# Nanobody substitutions at the interface with a BACON domain-containing protein

The target is a BACON domain-containing protein from Bacteroidota.

Target sequence: MKPARLIPLLIIILLASCNNDPNYVLYTNVVIPIDERIVPETGQVGTPVTIHAEASEDNGCWSNINFRFDQKDDREYELWAAADFESTGVCPAVIVSADTTVSFTPTRTGDHVITVWMSSMYYERDTIIVTEAPDAR

Starting nanobody, numbered sequentially rather than by an antibody scheme: EVQLVESGGGLVQPGGSLRLSCAASGRTSGILETGWFRQAPGQEREFVALIRRKSSSTDYSDSAKGRFTISRDNAKNTVYLQMNSLKPEDTGVYFCAAYVFSGGGSFYWGQGTQVTVSS

The two are predicted to dock like this:
């Protein structure tokens, strides 16, 4: 199992150039952990497969939690989360959370592998066993 | 920037224990995760354990589960890896790594500490 060096390097645009507050920071698209996911164990060619994912952070300086679901190869997918952090030095003590549903429709049988980034350093893989759909006539 | 210094490696017999330390310095407030990786000669570096700043949640490789414990002392900016029930296959150089969100997300690595498990 390889560390998270395969996470795409997003160009992070720091928009703090117009802010004179020495405590102000803004970081966008910071990779954050996926906390939970629900990945089906099986699927069928031609039928959408739905994956549920959740992510959170522990203070109110975080926002815009978003999820990326990318197909990397014919039967290989990646799922990861990111968020923005904006602070003037004091962060409200609240949980910020989001969830999503992503989907794909398999076109081939066999093992479909979802790489889920549980952090910037660590991933887990879920396998969806895809079979041919029964004759629906 | 963040600097990481590992310590605590050494020679130990099978079944023995070691505690590794990873002392962080510099802009440590931006660290989101700290982890341990190891590399045996001729092998690729492999994940061992991590601890997240959020809730101090942890993850372990299959080979580490049940034998190794990662923990953090925030007052000392230090992360520990307690390694119990050591086996010869645990031999390698152990590296500390930190993911830091300031500056757009960066990984920092220590120089490593040698662990040798042999009779």
């Amino acid at each position: 199992m390889k560390p998270a060096r395969l996470i795409p390097l997003l160009i992070i645009i720091l928009l703090a150039s117009c802010n004179n507050d020495p405590n102000y920071v803004l970081y966008t698209n910071v990779v954050i952990p996926i906390d939970e996911r629900i990945v089906p164990e099986t699927g069928q060619v031609g039928t959408p497969v739905t994956i549920h994912a959740e992510a959170s952070e522990d203070n109110g300086c975080w926002s815009n939690i978003n999820f990326r679901f990318d197909q990397k190869d014919d039967r290989e997918y990646e799922l990861w989360a990111a968020a923005d952090f904006e602070s003037t030095g004091v962060c409200p003590a609240v949980i910020v959370s989001a969830d999503t549903t992503v989907s794909f429709t398999p076109t081939r049988t066999g093992d479909h592998v979802i790489t889920v980034w549980m952090s910037s350093m660590y991933y887990e893989r879920d396998t969806i066993i895809v079979t041919e759909a029964p004759d629906a006539r | 920037e963040v600097q990481l210094v590992e310590s605590g490696g050494g020679l130990v017999q099978p079944g023995g224990s070691l505690r590794l330390s990873c002392a962080a310095s510099g802009r440590t407030s931006g660290i989101l995760e700290t982890g341990w990786f190891r590399q045996a000669p001729g092998q690729e570096r492999e994940f061992v354990a991590l601890i997240r700043r959020k809730s101090s949640s942890t993850d372990y490789s299959d080979s580490a589960k049940g034998r190794f414990t990662i923990s953090r002392d925030n007052a000392k900016n230090t992360v520990y890896l307690q390694m119990n029930s050591l086996k010869p296959e645990d031999t390698g150089v152990y590296f500390c790594a930190a993911y830091v969100f300031s500056g757009g997300g960066s990984f920092y690595w220590g120089q490593g500490t040698q662990v040798t498990v042999s009779s």

All structures and outcomes described here are computed predictions, not laboratory measurements.

## The target segment from Met118 to Tyr122

Step 1, Leu50→Ile + Arg52→Met in CDR2, ranks far worse than its parent, the starting design. In the parent, Leu50 lies against target Met121 and Tyr122, while Arg52 rests on target Pro33 and hydrogen-bonds to the backbone of Met118. The variant has no reliably predicted binding position. Isoleucine branches closer to the backbone than leucine, and methionine cannot donate a side-chain hydrogen bond, but this step cannot separate the two effects.

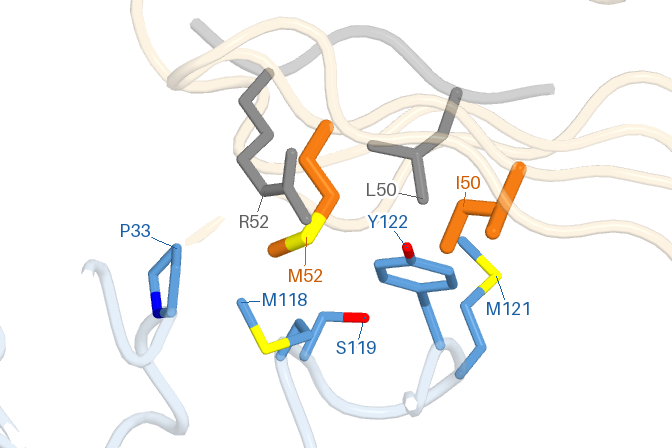
Leu50→Ile + Arg52→Met near target Pro33, Met118, Met121 and Tyr122, with old side chains in gray, new ones in orange and target residues in blue. Dashes in these pictures mark polar contacts in a single prediction; the text counts only contacts that most of the models share.

In step 2, Arg52→Thr scores far below the parent. The model cannot settle on a complex, so changing this position alone is enough to disrupt the prediction. Threonine is polar but probably too short to lie across target Pro33 and reach the Met118 backbone.

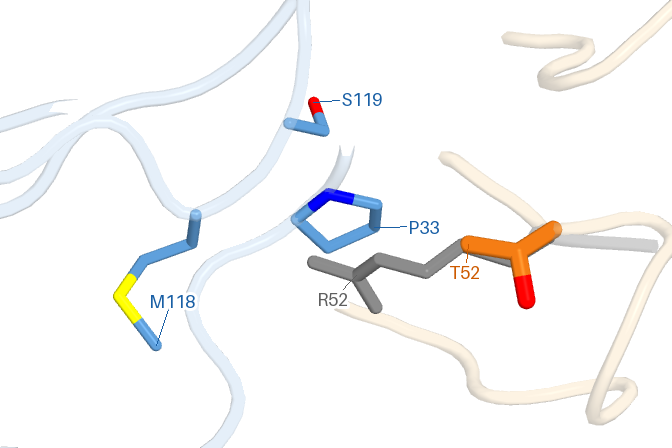
Arg52→Thr laid onto the parent's pose, with target Pro33, Met118 and Ser119.

Step 3 combines Glu33→Asn in CDR1 with Phe101→Gly in CDR3 and is far less likely to bind, by the model. The parent's Glu33 hydrogen-bonds to target Ser119 and Ser120, including the Ser120 backbone, and packs against Ser119 and Met121. Its Phe101 contacts target Tyr27, Val30 and Phe85. A carboxylate and an aromatic ring disappear together and no dependable pose remains, so neither loss can be singled out.

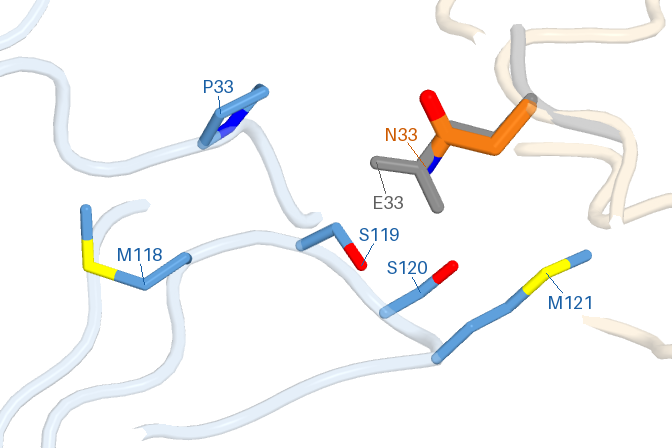
Glu33→Asn laid onto the parent's pose, with target Pro33 and Met118 through Met121.

With Arg52→Pro + Gly104→Ala, step 4 ranks far worse. The binder's placement becomes uncertain. Proline cannot supply arginine's hydrogen bond to target Met118, and it constrains the CDR2 backbone. Gly104, in CDR3, only grazes target Tyr27 in the parent. Given step 2, the loss of arginine could account for the result, leaving the effect of alanine unknown.

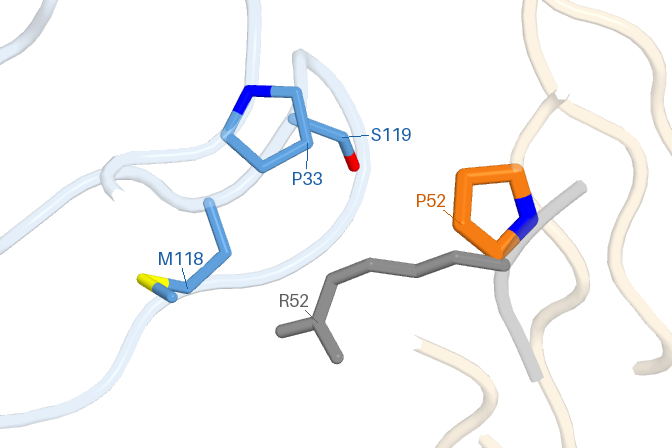
Arg52→Pro beside target Pro33, Met118 and Ser119.

Glu33→Thr, step 5, scores far below the parent. This single substitution leaves the model without a convincing complex. Glutamate offers two hydrogen-bond acceptors at the end of a flexible arm, and a short, neutral threonine probably cannot engage target Ser119 and Ser120 in the same way.

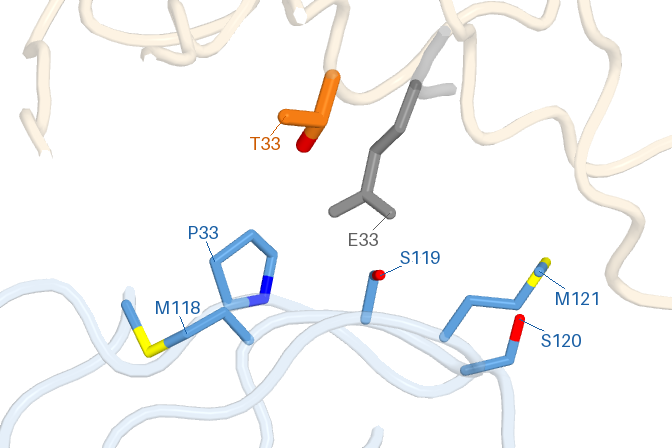
Glu33→Thr laid onto the parent's pose, with target Pro33 and Met118 through Met121.

## CDR3 and the surface around target Tyr27

Step 6, Gly103→Ile in CDR3, ranks about level with the parent, which is retained. Both glycine and isoleucine make only glancing contact with target Tyr27, and the neighboring binder Ser102 stops packing against that ring. The position appears to have room for a larger side chain but little target surface for it to cover.

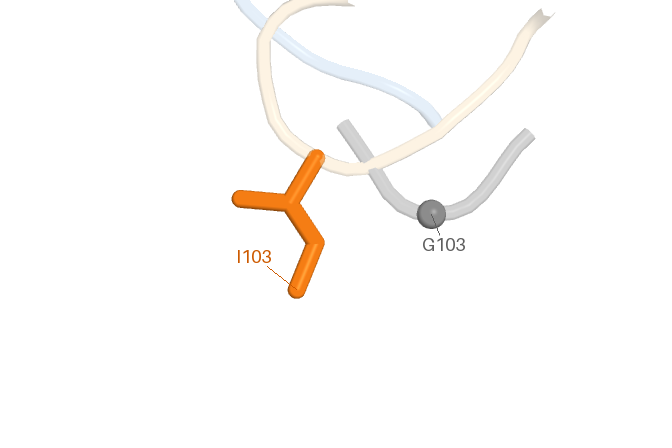
Gly103→Ile, with the old binder laid onto the new pose and no target residue close enough to be drawn.

Lys54→Gly + Phe101→Trp, step 7, also scores about the same and is not carried forward. In the parent, CDR2 Lys54 forms a salt bridge with target Asp35, hydrogen-bonds to the Ser56 backbone and lies against Glu57 and Asp58. In the variant's shifted pose, Gly54 uses its backbone to bond to target Asn59 and Trp62. Trp101 keeps target Tyr27 and Val30 but exchanges Phe85 for Thr28.

Elsewhere, binder Leu32 gains target Tyr27 and Ser102 loses it. Arg52 moves its hydrogen bond from the target's Met118 backbone to that of Val31 and also contacts Ile32. Gains and losses seem to balance, suggesting that the Lys54 salt bridge is replaceable.

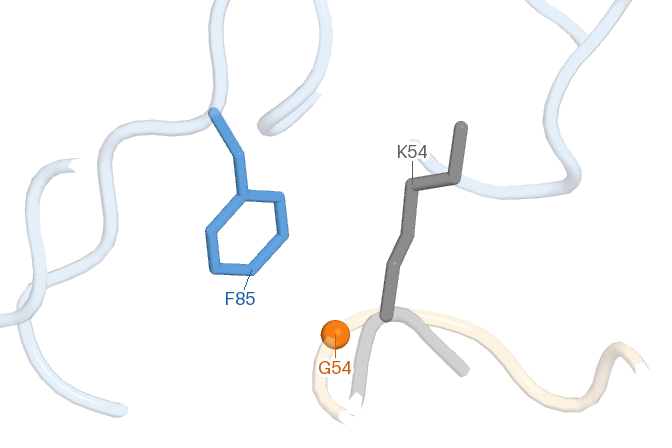
Lys54→Gly, with the old binder laid onto the new pose and target Phe85 drawn.

In step 8, Ala98→Trp at the base of CDR3 ranks worse than the parent. Alanine lies just within reach of target Met121, whereas the tryptophan variant cannot be placed with confidence. The large ring may crowd a space already bordered by binder Phe37 and Phe107, both of which pack on Met121.

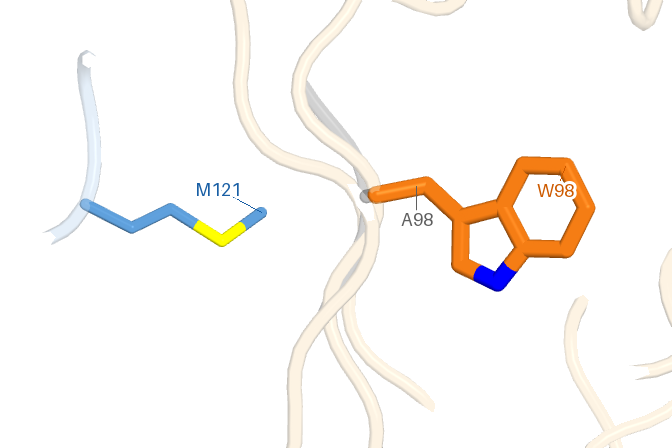
Ala98→Trp laid onto the parent's pose, near target Met121.

Step 9, Leu32→Ile in CDR1 + Ser102→Pro in CDR3, is less likely to bind, by the model. The pose shifts, and position 32 moves from target Trp62 to Tyr27 and Val30. Pro102 has no consistent contact in place of serine's with Tyr27. Binder Lys54 gains target Phe85 but loses Ser56 and Glu57, and binder Asp59 leaves target Tyr122. The new hydrophobic contacts apparently fail to offset these losses, though either substitution could be responsible.

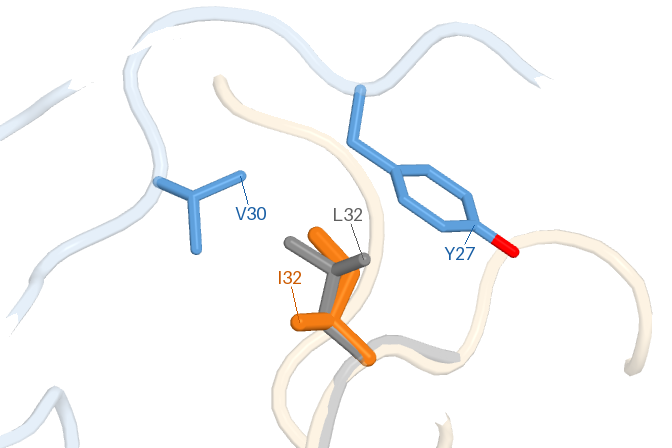
Leu32→Ile, with the old binder laid onto the new pose, beside target Tyr27 and Val30.

## CDR1 and CDR2 around target Pro33 and Met121

Arg52→Gln in step 10 scores far below the parent. No credible pose replaces the one in which arginine spans target Pro33 and the Met118 backbone. Glutamine can donate hydrogen bonds, so that ability alone appears insufficient without arginine's length and shape.

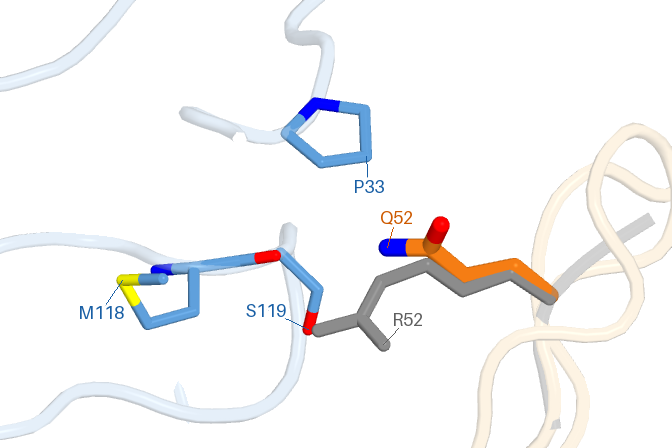
Arg52→Gln laid onto the parent's pose, with target Pro33, Met118 and Ser119.

Step 11, Gly35→Met in CDR1, ranks far worse. Glycine only brushes target Met121, yet the substitution leaves the binding position unresolved. As with Ala98, a small residue may matter here because it leaves room for the target's methionine.

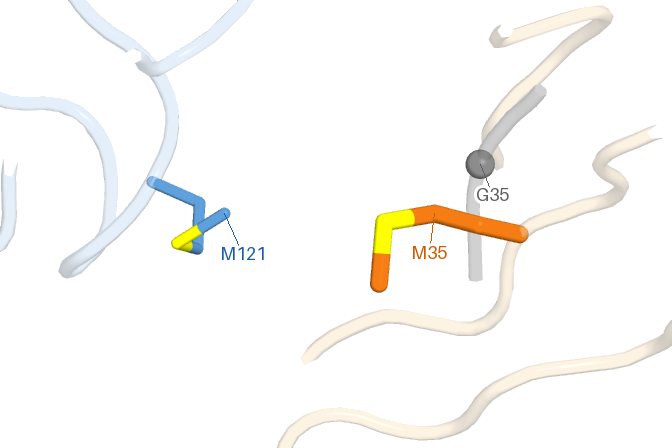
Gly35→Met near target Met121.

By the model, step 12, Glu33→Ile, is far less likely to bind. Isoleucine might pack against target Met121, but its side chain cannot hydrogen-bond to Ser119 or Ser120, and no trustworthy complex emerges. Together with step 5, this suggests that the site needs both glutamate's reach and its polar end.

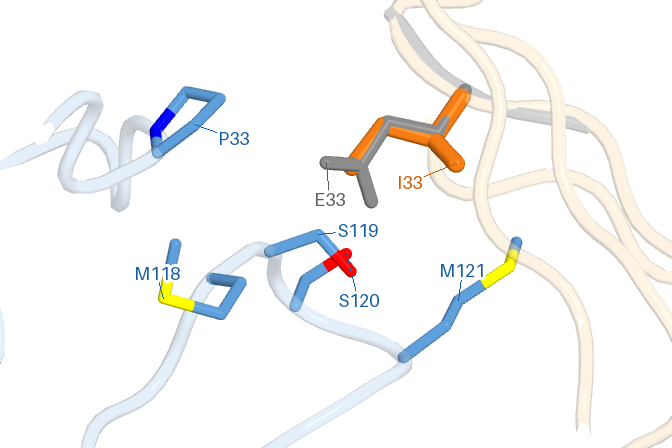
Glu33→Ile laid onto the parent's pose, with target Pro33 and Met118 through Met121.

Step 13, Ser29→Asp + Thr34→Ile in CDR1, scores above the parent and becomes the new parent. Position 29 has no persistent target contact before or after, and position 34 stays at the fringe of target Met121. The contacts do not explain the gain. An effect on the shape of CDR1 is possible, but neither substitution is tested alone.

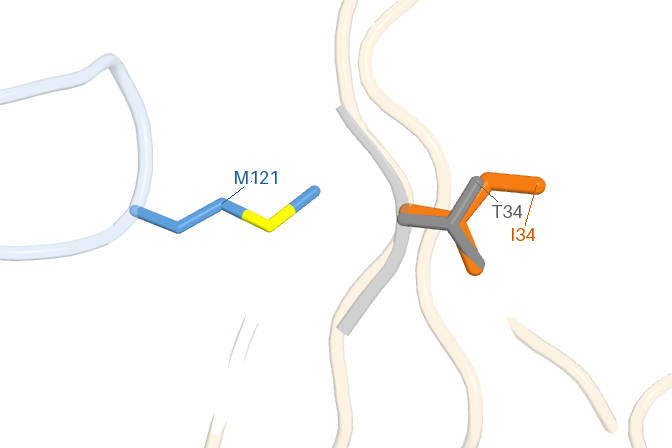
Thr34→Ile near target Met121.

Leu32→Arg + Ile34→Phe, step 14, ranks far worse than this new parent. Arg32 keeps leucine's contact with target Trp62 and adds a salt bridge to Glu57, and binder Phe101 also reaches Trp62. Phe34, like isoleucine, hardly meets target Met121. However, binder Arg52 loses target Pro33, and Lys54 loses both its Asp35 salt bridge and its bond to the Ser56 backbone. One or both of the bulkier residues may disturb CDR2 by more than the new contacts repay.

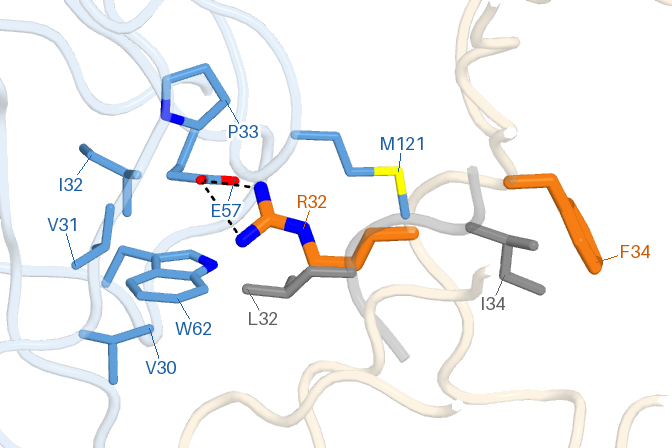
Leu32→Arg + Ile34→Phe with target Val30, Val31, Ile32, Pro33, Glu57, Trp62 and Met121.

## Target Tyr27, Thr28 and the CDR2 contacts

In step 15, Phe101→Asn ranks better and is carried forward. Phenylalanine's packing against target Tyr27, Val30 and Phe85 gives way to a hydrogen bond from asparagine to the Thr28 backbone. As the pose shifts, binder Leu32 leaves target Trp62 for Tyr27 and Val30, and the backbone of binder Asp29 bonds to Tyr27. Binder Glu33 loses hydrogen bonds to target Ser119 and Ser120. The smaller, polar side chain seems to let CDR1 take over the hydrophobic surface while CDR3 gains a backbone partner.

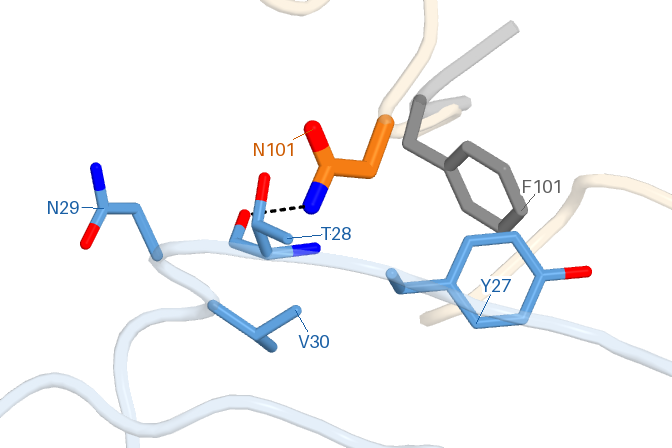
Phe101→Asn, with the old binder laid onto the new pose, beside target Tyr27, Thr28, Asn29 and Val30.

Step 16, Arg52→Lys, scores far below the parent. Although the positive charge is preserved, the model finds no reliable arrangement to replace the contacts with target Pro33 and Met118. The site probably depends on arginine's flat guanidinium group, which can both lie against a ring and donate hydrogen bonds.

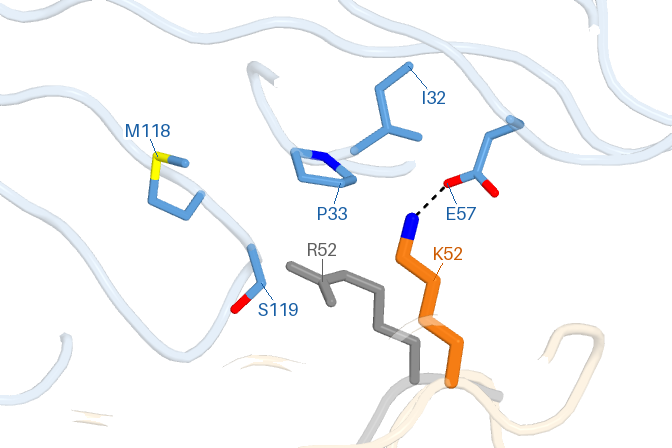
Arg52→Lys with target Ile32, Pro33, Glu57, Met118 and Ser119.

Lys54→Tyr, step 17, is more likely to bind than the parent, by the model, and is retained. In the parent's pose, Lys54 no longer pairs with target Asp35. It lies against Phe85, and its backbone bonds to Asn59 and Trp62. Tyrosine keeps these contacts and adds target Tyr27. An aromatic ring plausibly suits this aromatic patch better than a charged chain does.

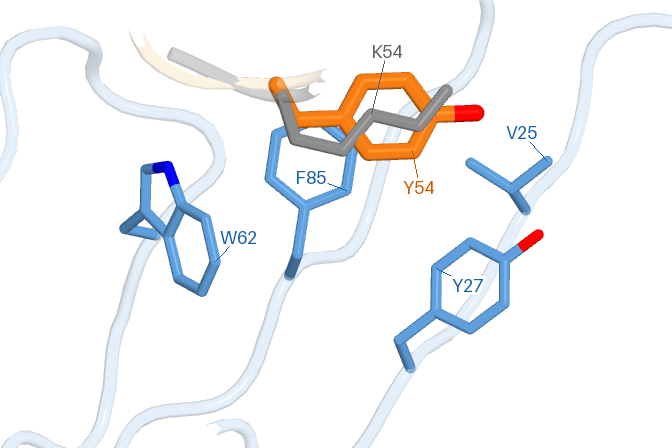
Lys54→Tyr with target Val25, Tyr27, Trp62 and Phe85.

## What the target wants from a binder

The best design carries Ser29→Asp + Thr34→Ile + Lys54→Tyr + Phe101→Asn. It ranks far better than the starting nanobody, and its interface is predicted with confidence.

Final sequence: EVQLVESGGGLVQPGGSLRLSCAASGRTDGILEIGWFRQAPGQEREFVALIRRYSSSTDYSDSAKGRFTISRDNAKNTVYLQMNSLKPEDTGVYFCAAYVNSGGGSFYWGQGTQVTVSS

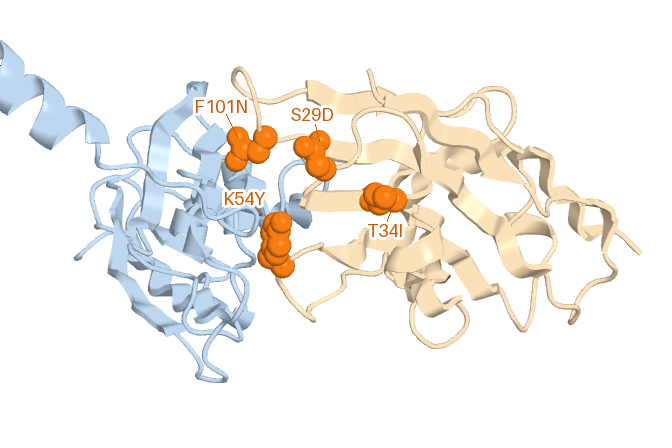
The final complex, with the target in pale blue, the binder in pale orange and side chains that differ from the start as orange spheres.

The predictions most strongly favor keeping binder Arg52 and Glu33. Arg52 spans target Pro33 and the Met118 backbone, and Glu33 again hydrogen-bonds to target Ser119 in the final complex, as well as to the Ser120 backbone. Every variant that replaces either ranks far worse. Beside them, binder Phe37, Leu50 and Phe107 surround target Met121, Tyr99 covers Ser120, and Phe47 and Asp59 meet Tyr122, although none of these is tested alone.

Around target Tyr27, the predictions favor an aromatic residue at binder position 54 that also reaches Phe85, and a small polar amide at 101 that bonds to the Thr28 backbone. This arrangement has binder Leu32 on target Tyr27 and Val30, with binder Ser55 and Ser56 hydrogen-bonding to target Glu57 and Asp58. Binder Asp29 and Ile34 are favored as a pair.

The model disfavors large side chains at binder positions 35 and 98, where the target's Met121 appears to need room, and extra bulk at 103 brings no benefit. It also disfavors the Arg32 and Phe34 pair, which adds a salt bridge but costs CDR2 several of its contacts.